Scientist: The target is a flavin reductase like domain-containing protein from Actinomycetes: MSRPDNVGMTLTSRNPTDTSLAMRHVLAGFPTGIAVIAAHLGGRTVGLSANSLVSVSLDPPLVAISFAKTSTSWPLLRRAPRWGISILGEDSSDVLTRMRRPSAERFDGIEMSADGDAAHVVGSLATLTVELAREIEAGDHVLTLLHVLDLDRDDEQLPLVFFGSRTHRLSA

The starting design is a 79-residue minibinder: GKIADLSPYGISRDDAESILKEQGLEGKVKDVEIRVSKYAQTPESIFFDMDMDLEEAKKRLKELKIEAILNALKDLGLI

Backbone model:
Amino acid sequence: MSRPDNVGMTLTSRNPTDTSLAMRHVLAGFPTGIAVIAAHLGGRTVGLSANSLVSVSLDPPLVAISFAKTSTSWPLLRRAPRWGISILGEDSSDVLTRMRRPSAERFDGIEMSADGDAAHVVGSLATLTVELAREIEAGDHVLTLLHVLDLDRDDEQLPLVFFGSRTHRLSA
Amino acid sequence: GKIADLSPYGISRDDAESILKEQGLEGKVKDVEIRVSKYAQTPESIFFDMDMDLEEAKKRLKELKIEAILNALKDLGLI
């Protein structure tokens, strides 16, 4: 005999906390890269790491990143005229470890380069320089559309992969 | 028998047993089949999404797991 109907996930009947936990677990099955988003603001580097970078448009050239409304970095990034996006290579797991620190120390000891106010992690697999084009309210997040002003990629690097709530090397 | 299906939440067997013990609820689930995930969610999913440091992400993830377990037991009428 089949089990009761509520095996699996029906989001319309669950409280927001359970939904959040299930969303994170299920979506962790979709592999992503890891990016560092950073800018110089008021003489310091501000930003965060994220796995929500997605391509949106080729003409105009747009990417998107979502930020939780509770993010302490989003209000600061929003004030910067340009952002650096650094896609991490598989040898940069130490950068990610440092990004787990509180925001005030997050960039200490990470080698950064600048493109105006945009800040990039030196040695990244790829870099983009972007400016905020549009903010879209999306539930408990803000989806940002970002005009790509410049980009580059190191074709010799392999990515740091996020899958199953863990990081992986593609070559493993 | 009653089934508490925690598998969508990334709650492992170890997570569930530890939390049930901490909450004093082992007796409430004596005759309950508890389904779990093979692998636990880790704090990385929290801090990428919510921009938290590692310690805050650990705390928040544990709170979410506790709440999901308690809700599952409430849905079964056990608490």

How does it sit?

Colleague: All structures and binding effects here are computed estimates, untested by experiment. The binder's third helix sets Phe48 against target Ile34, Leu96 and Phe162, while binder Glu44 and Asp51 form salt bridges with target Arg100 and Arg106, respectively. Its fourth helix runs along target Thr17, Asp18 and Leu21, and its loop residues Pro8 and Tyr9 rest on target Met9.

Scientist: Is L64E an upgrade over the starting design for binding?

Colleague: Yes, a large predicted upgrade, and it becomes the running best. In the binder's fourth helix, Glu64 keeps leucine's contacts with target Thr17 and Leu21 and adds a salt bridge to target Arg24. That pairing probably helps, along with new hydrogen bonds from binder Ala40, Gln41 and Ser45.

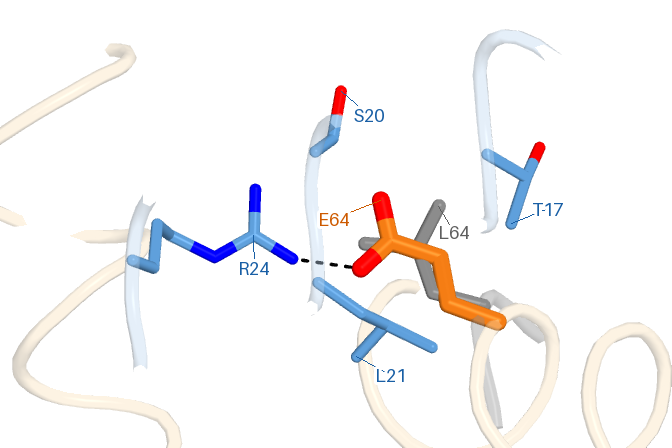
L64E near target Thr17, Leu21 and Arg24, with the old side chain gray, the new one orange and target residues blue. The close-ups each come from a single predicted structure, whose polar contacts are dashed; some don't hold up in repeat predictions, and the text doesn't count them.

Scientist: Tell me plainly whether L54K helps or harms binding.

Colleague: Neither, really, in the prediction, so leucine stays. This fourth-helix position loses its packing against target Arg100 but keeps their backbone-to-backbone hydrogen bond, which may be why the side chain matters little.

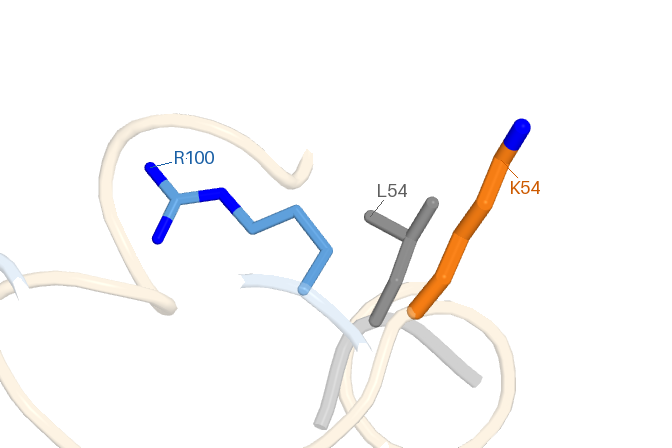
L54K beside target Arg100.

Scientist: Does P8M+L61E favour or disfavour binding?

Colleague: It strongly disfavours predicted binding and is dropped. Binder Pro8 lies against target Met9, while Leu61, in the binder's fourth helix, only grazes target Leu21 and Arg24. The candidate cannot be placed reliably on the target, and neither edit can be singled out.

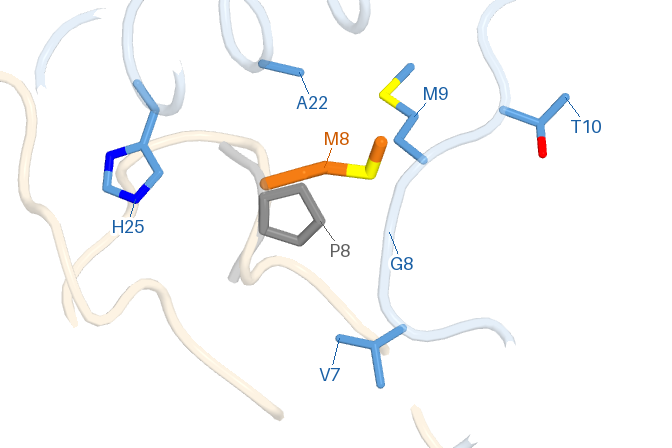
P8M laid onto the earlier design's pose, near target Met9, Ala22 and His25.

Scientist: What's the likely effect of D51T+K65I?

Colleague: A large predicted loss, so the running best stands. In a binder loop, Asp51 pairs with target Arg106 and hydrogen-bonds to Ser71, Thr72 and Ser73. Uncharged threonine gives up the salt bridge and most of that network, bonding to target Ala68's backbone as the binder shifts. Binder position 65 skims target Leu21 either way. The lost network is a plausible cause, though not isolated.

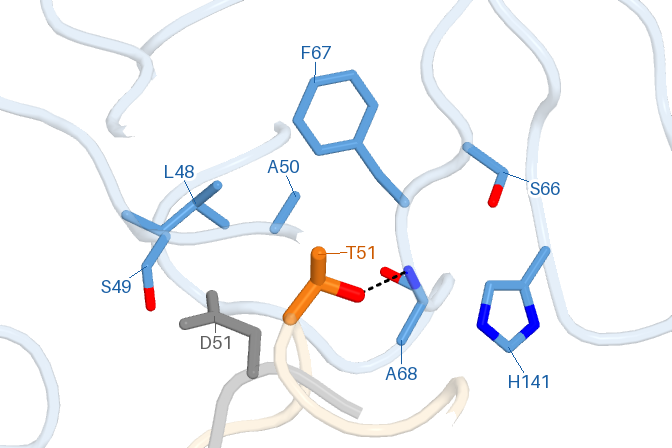
D51T among target Leu48, Ala50, Phe67 and Ala68.

Scientist: Tell me if E64D compromises binding.

Colleague: Yes, modelled binding is compromised, so glutamate stays. Aspartate still touches target Thr17 and Leu21 but loses the salt bridge to Arg24. It has the same charge on a side chain one carbon shorter, suggesting that reach matters.

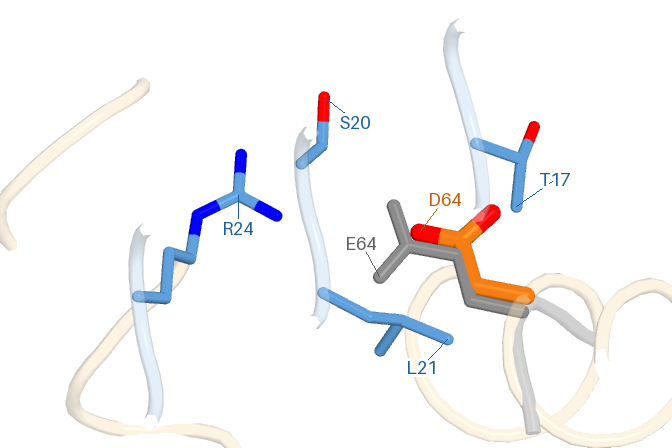
E64D near target Thr17, Leu21 and Arg24.

Scientist: Is F48Y an upgrade over the running best?

Colleague: No, it's a predicted sideways move and isn't kept. The binder's ring still meets target Ile34, Ser49, Leu96 and Phe162, but leaves Ala50 and Asn51. This partly hydrophobic pocket seems to tolerate the added hydroxyl without rewarding it.

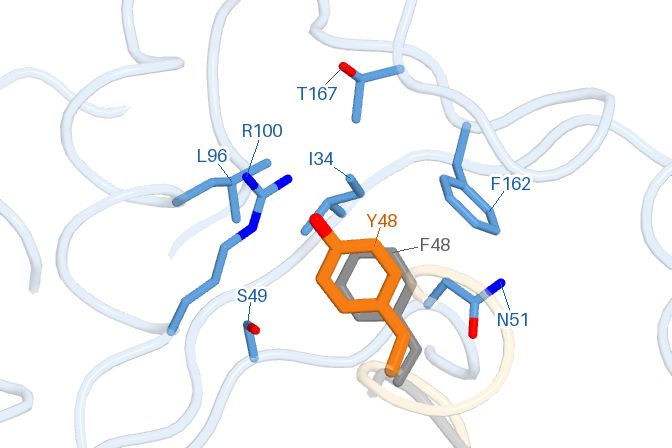
F48Y among target Ile34, Ser49, Leu96 and Phe162.

Scientist: Does G10Y help or harm?

Colleague: It harms predicted binding greatly and is discarded. Gly10, in a binder loop, just brushes target His25, and with tyrosine no dependable bound arrangement emerges. The loop may need glycine's small size or backbone freedom, but there are no new contacts to confirm that.

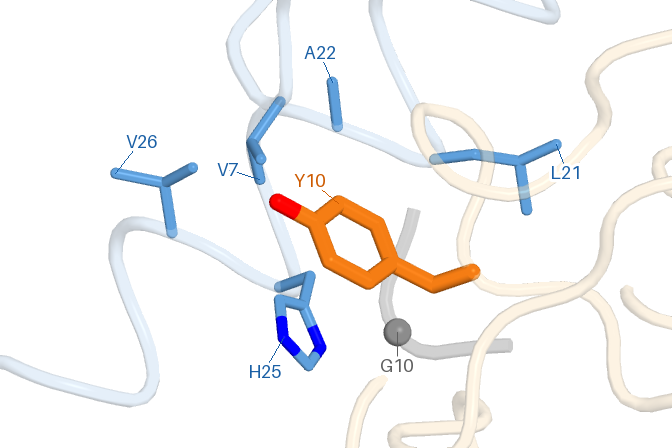
G10Y near target Ala22, His25 and Val26.

Scientist: Comment on whether E64Q favours or disfavours binding.

Colleague: It disfavours binding in the model, so Glu64 remains on the binder. Glutamine keeps the contacts with target Thr17 and Leu21 and reaches Arg24, but offers a hydrogen bond in place of the salt bridge. Length without charge appears insufficient.

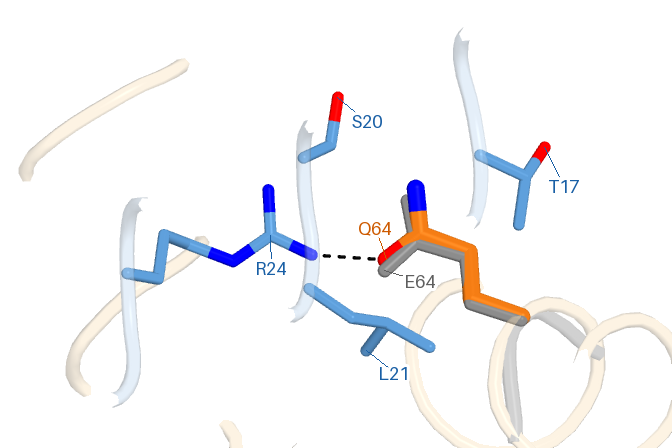
E64Q near target Thr17, Leu21 and Arg24.

Scientist: What's the likely effect of L61R?

Colleague: A large loss in binding is expected, so leucine stays. Binder Leu61 sits at the fringe of target Leu21 and Arg24, and the arginine candidate has no trustworthy placement. Repulsion from that target arginine or disturbed packing within the binder could be responsible; the contacts don't settle it.

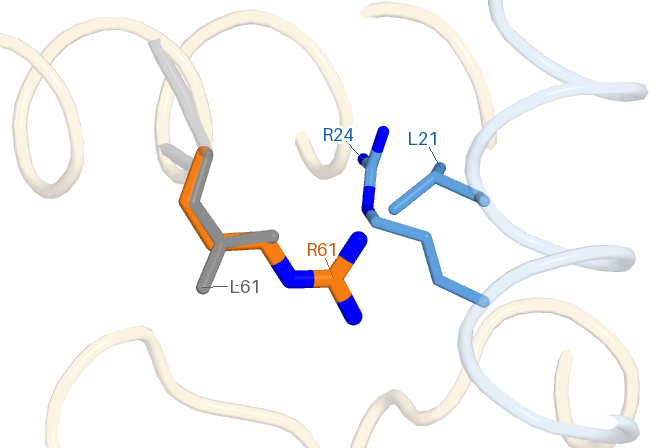
L61R laid onto the earlier design's pose, near target Leu21 and Arg24.

Scientist: Does P8L compromise binding?

Colleague: Yes, predicted binding weakens, and proline stays. Binder Leu8 leaves target Met9 and only grazes Asn15. The binder shifts, its Asp5 gaining backbone bonds to target Leu11 and Ser13 while its Tyr9 loses target Asp18 and Leu21. Proline's rigidity may hold this loop in position.

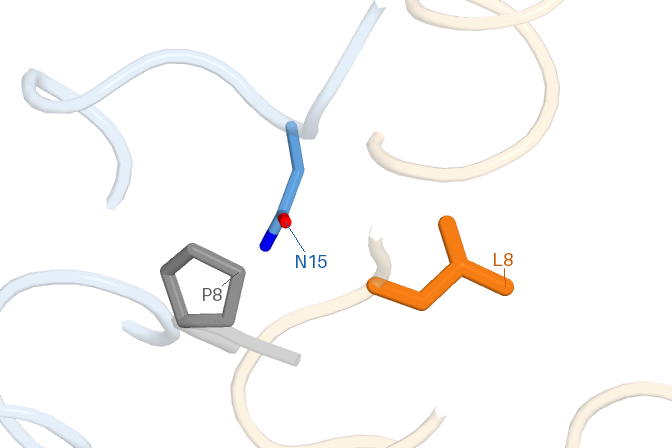
P8L near target Asn15, with the old binder laid onto the new pose.

Scientist: Is E64Y an upgrade over the running best?

Colleague: No, it's a steep predicted downgrade and is set aside. Tyrosine still lies against target Thr17 and Leu21, but target Arg24 loses both this salt bridge and its hydrogen bond with binder Gln41. Aromatic bulk apparently cannot replace the charge.

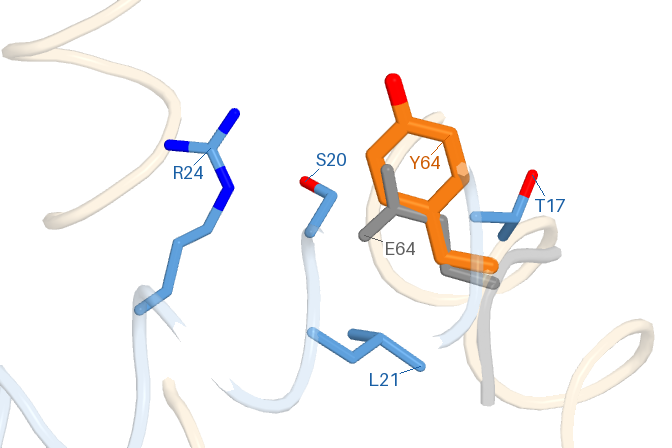
E64Y near target Thr17, Leu21 and Arg24.

Scientist: Tell me plainly whether Y39K+S45W helps or harms.

Colleague: Neither, by the prediction, so neither edit is kept. Binder loop position 39 stays marginal to target His25 and Arg166. In the binder's third helix, Trp45 trades serine's hydrogen bond to target Ser165 for packing against Leu27, Ala28 and Phe162. Gains and losses may cancel.

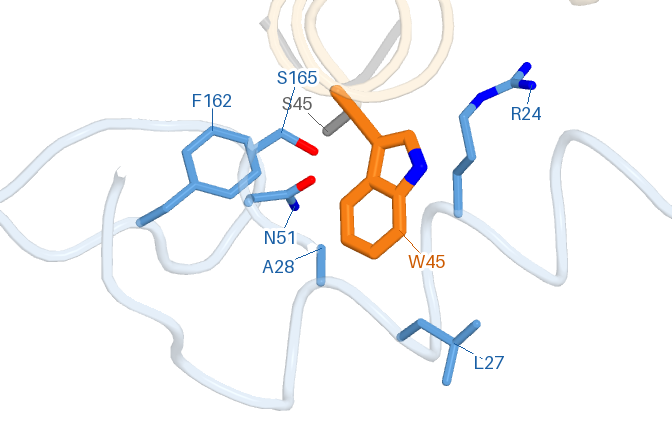
S45W among target Arg24, Leu27, Ala28, Phe162 and Ser165.

Scientist: Does Y9Q+D51N favour or disfavour binding?

Colleague: It sharply disfavours computed binding, leaving the running best unchanged. Binder Gln9 keeps most of tyrosine's contacts and hydrogen-bonds to target Asp18. Binder Asn51 holds target Leu48 and Ser71 but loses Thr72, Ser73 and the Arg106 salt bridge. That again points toward the missing charge, though either edit could contribute.

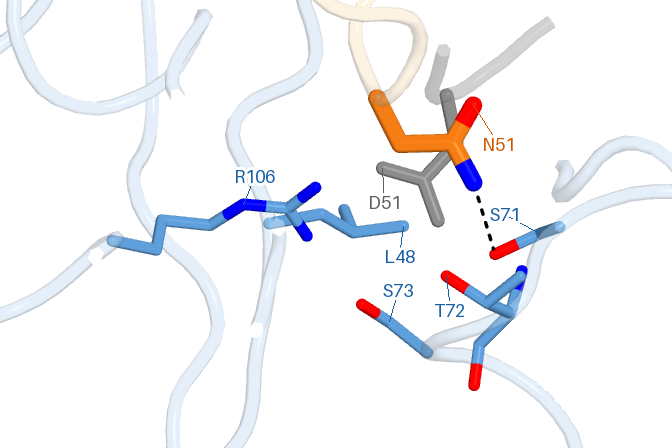
D51N near target Ser71, Thr72, Ser73 and Arg106.

Scientist: What's the likely effect of F48L?

Colleague: A predicted gain in binding, and it joins L64E in the running best. Binder Leu48 retains target Ile34, Ser49, Ala50, Asn51 and Phe162, giving up Leu96, which binder Phe47 now touches. A smaller hydrophobic side chain may let the two neighbours share the pocket more comfortably.

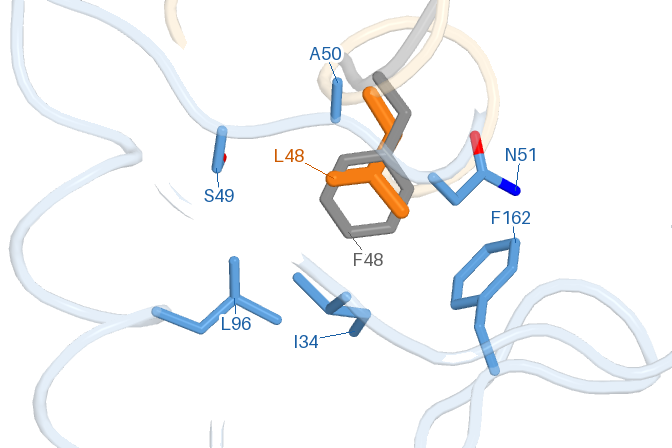
F48L among target Ile34, Asn51, Leu96 and Phe162.

Scientist: Tell me if I46L+D75R compromises binding.

Colleague: It doesn't; it strengthens predicted binding, and both edits enter the running best. Binder Leu46, in the third helix, rests on target Arg24 as isoleucine does. In the fourth helix, binder Arg75 exchanges aspartate's salt bridge with target Arg14 for one with Asp18, and lies against Arg14 despite their like charges. Binder Asp49 also loses a hydrogen bond to target His141. The new pairing may outweigh those costs, but neither edit earns the credit alone.

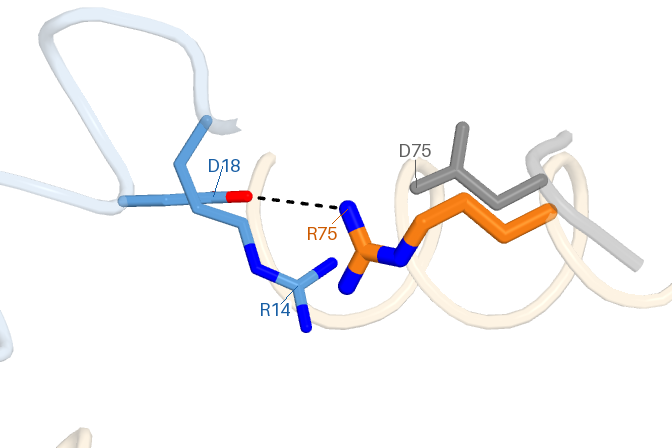
D75R beside target Arg14 and Asp18.

Scientist: Is D49A+E64R an upgrade over that design?

Colleague: No, it's a major predicted downgrade and is dropped. In the binder's third helix, Ala49 preserves the backbone hydrogen bond to target His141. Binder Arg64 bonds to target Ser20 but forfeits the salt bridge with Arg24. Charge reversal is the likelier cause, given the single edits at that position.

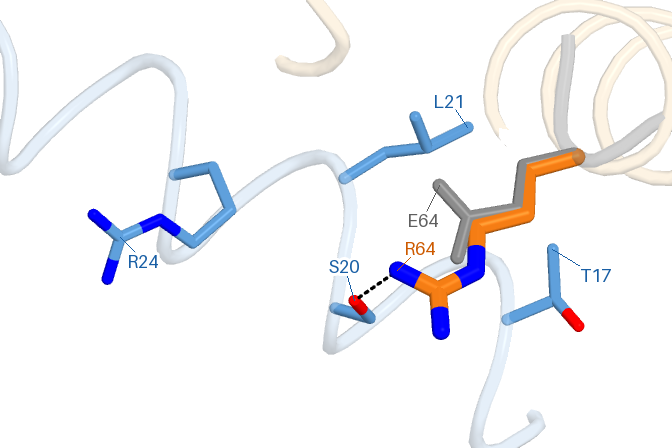
E64R near target Thr17, Ser20, Leu21 and Arg24.

Scientist: Does R35K+D49S help or harm?

Colleague: Neither, really, in the model, so the running best stands. Position 35, on the binder's second strand, makes no lasting target contact with either residue. Binder position 49 holds target His141 through its backbone, which probably explains why serine can stand in.

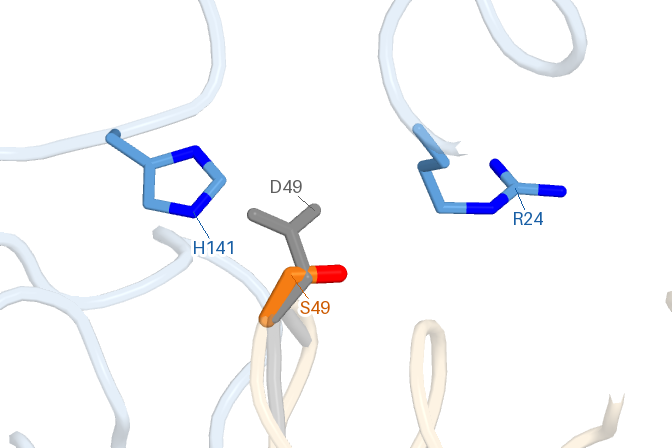
D49S near target Arg24 and His141.

Scientist: Comment on whether D49T+A68Y favours or disfavours binding.

Colleague: It heavily disfavours predicted binding and isn't adopted. Binder Thr49 keeps the backbone bond to target His141. In the fourth helix, binder Tyr68 presses on target Asp18, which alanine hardly reaches, and binder Asn71 loses its hydrogen bond there. Crowding is plausible, but threonine's branching could also strain its helix.

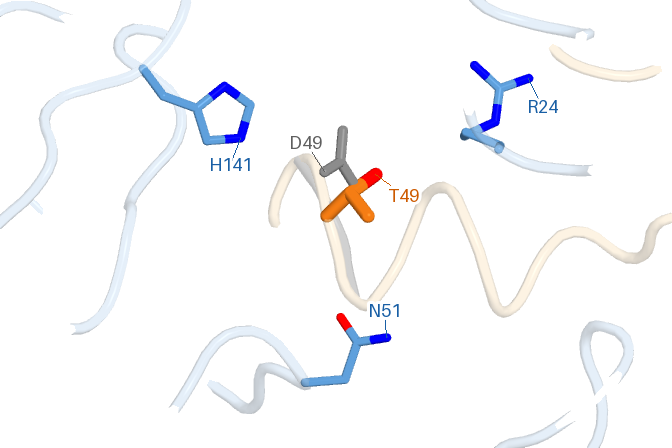
D49T near target Arg24, Asn51 and His141.

Scientist: Which design comes out best overall?

Colleague: The one carrying I46L+F48L+L64E+D75R, with a confidently modelled interface and far better predicted binding than the start: GKIADLSPYGISRDDAESILKEQGLEGKVKDVEIRVSKYAQTPESLFLDMDMDLEEAKKRLKEEKIEAILNALKRLGLI

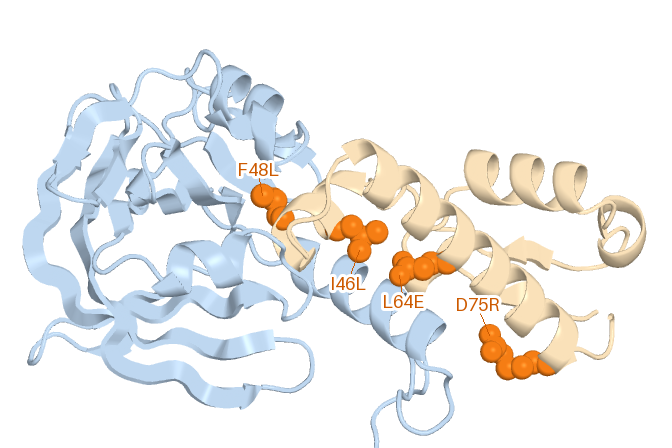
The whole final complex, target pale blue and binder pale orange, with side chains that differ from the start as orange spheres.

Scientist: So what does this target want from a binder?

Colleague: The predictions favour glutamate at binder position 64, apparently for having both the charge and the reach to pair with target Arg24. At binder position 48 they prefer leucine to either aromatic residue tried, with neighbouring Phe47 covering target Leu96. Binder Asp51 looks worth keeping for target Arg106, Ser71 and Ser73, although it changes only alongside other edits. Binder Leu46 and Arg75 are favoured as a pair, the arginine meeting target Asp18.

They also favour leaving the binder's Pro8, Gly10 and Leu61 alone: light contact doesn't make a position free to change. Avoid shortening or neutralising binder Glu64, and be wary of bulk at position 68. Binder positions 35, 39, 45, 49 and 54 accept some substitutions, but with no predicted gain.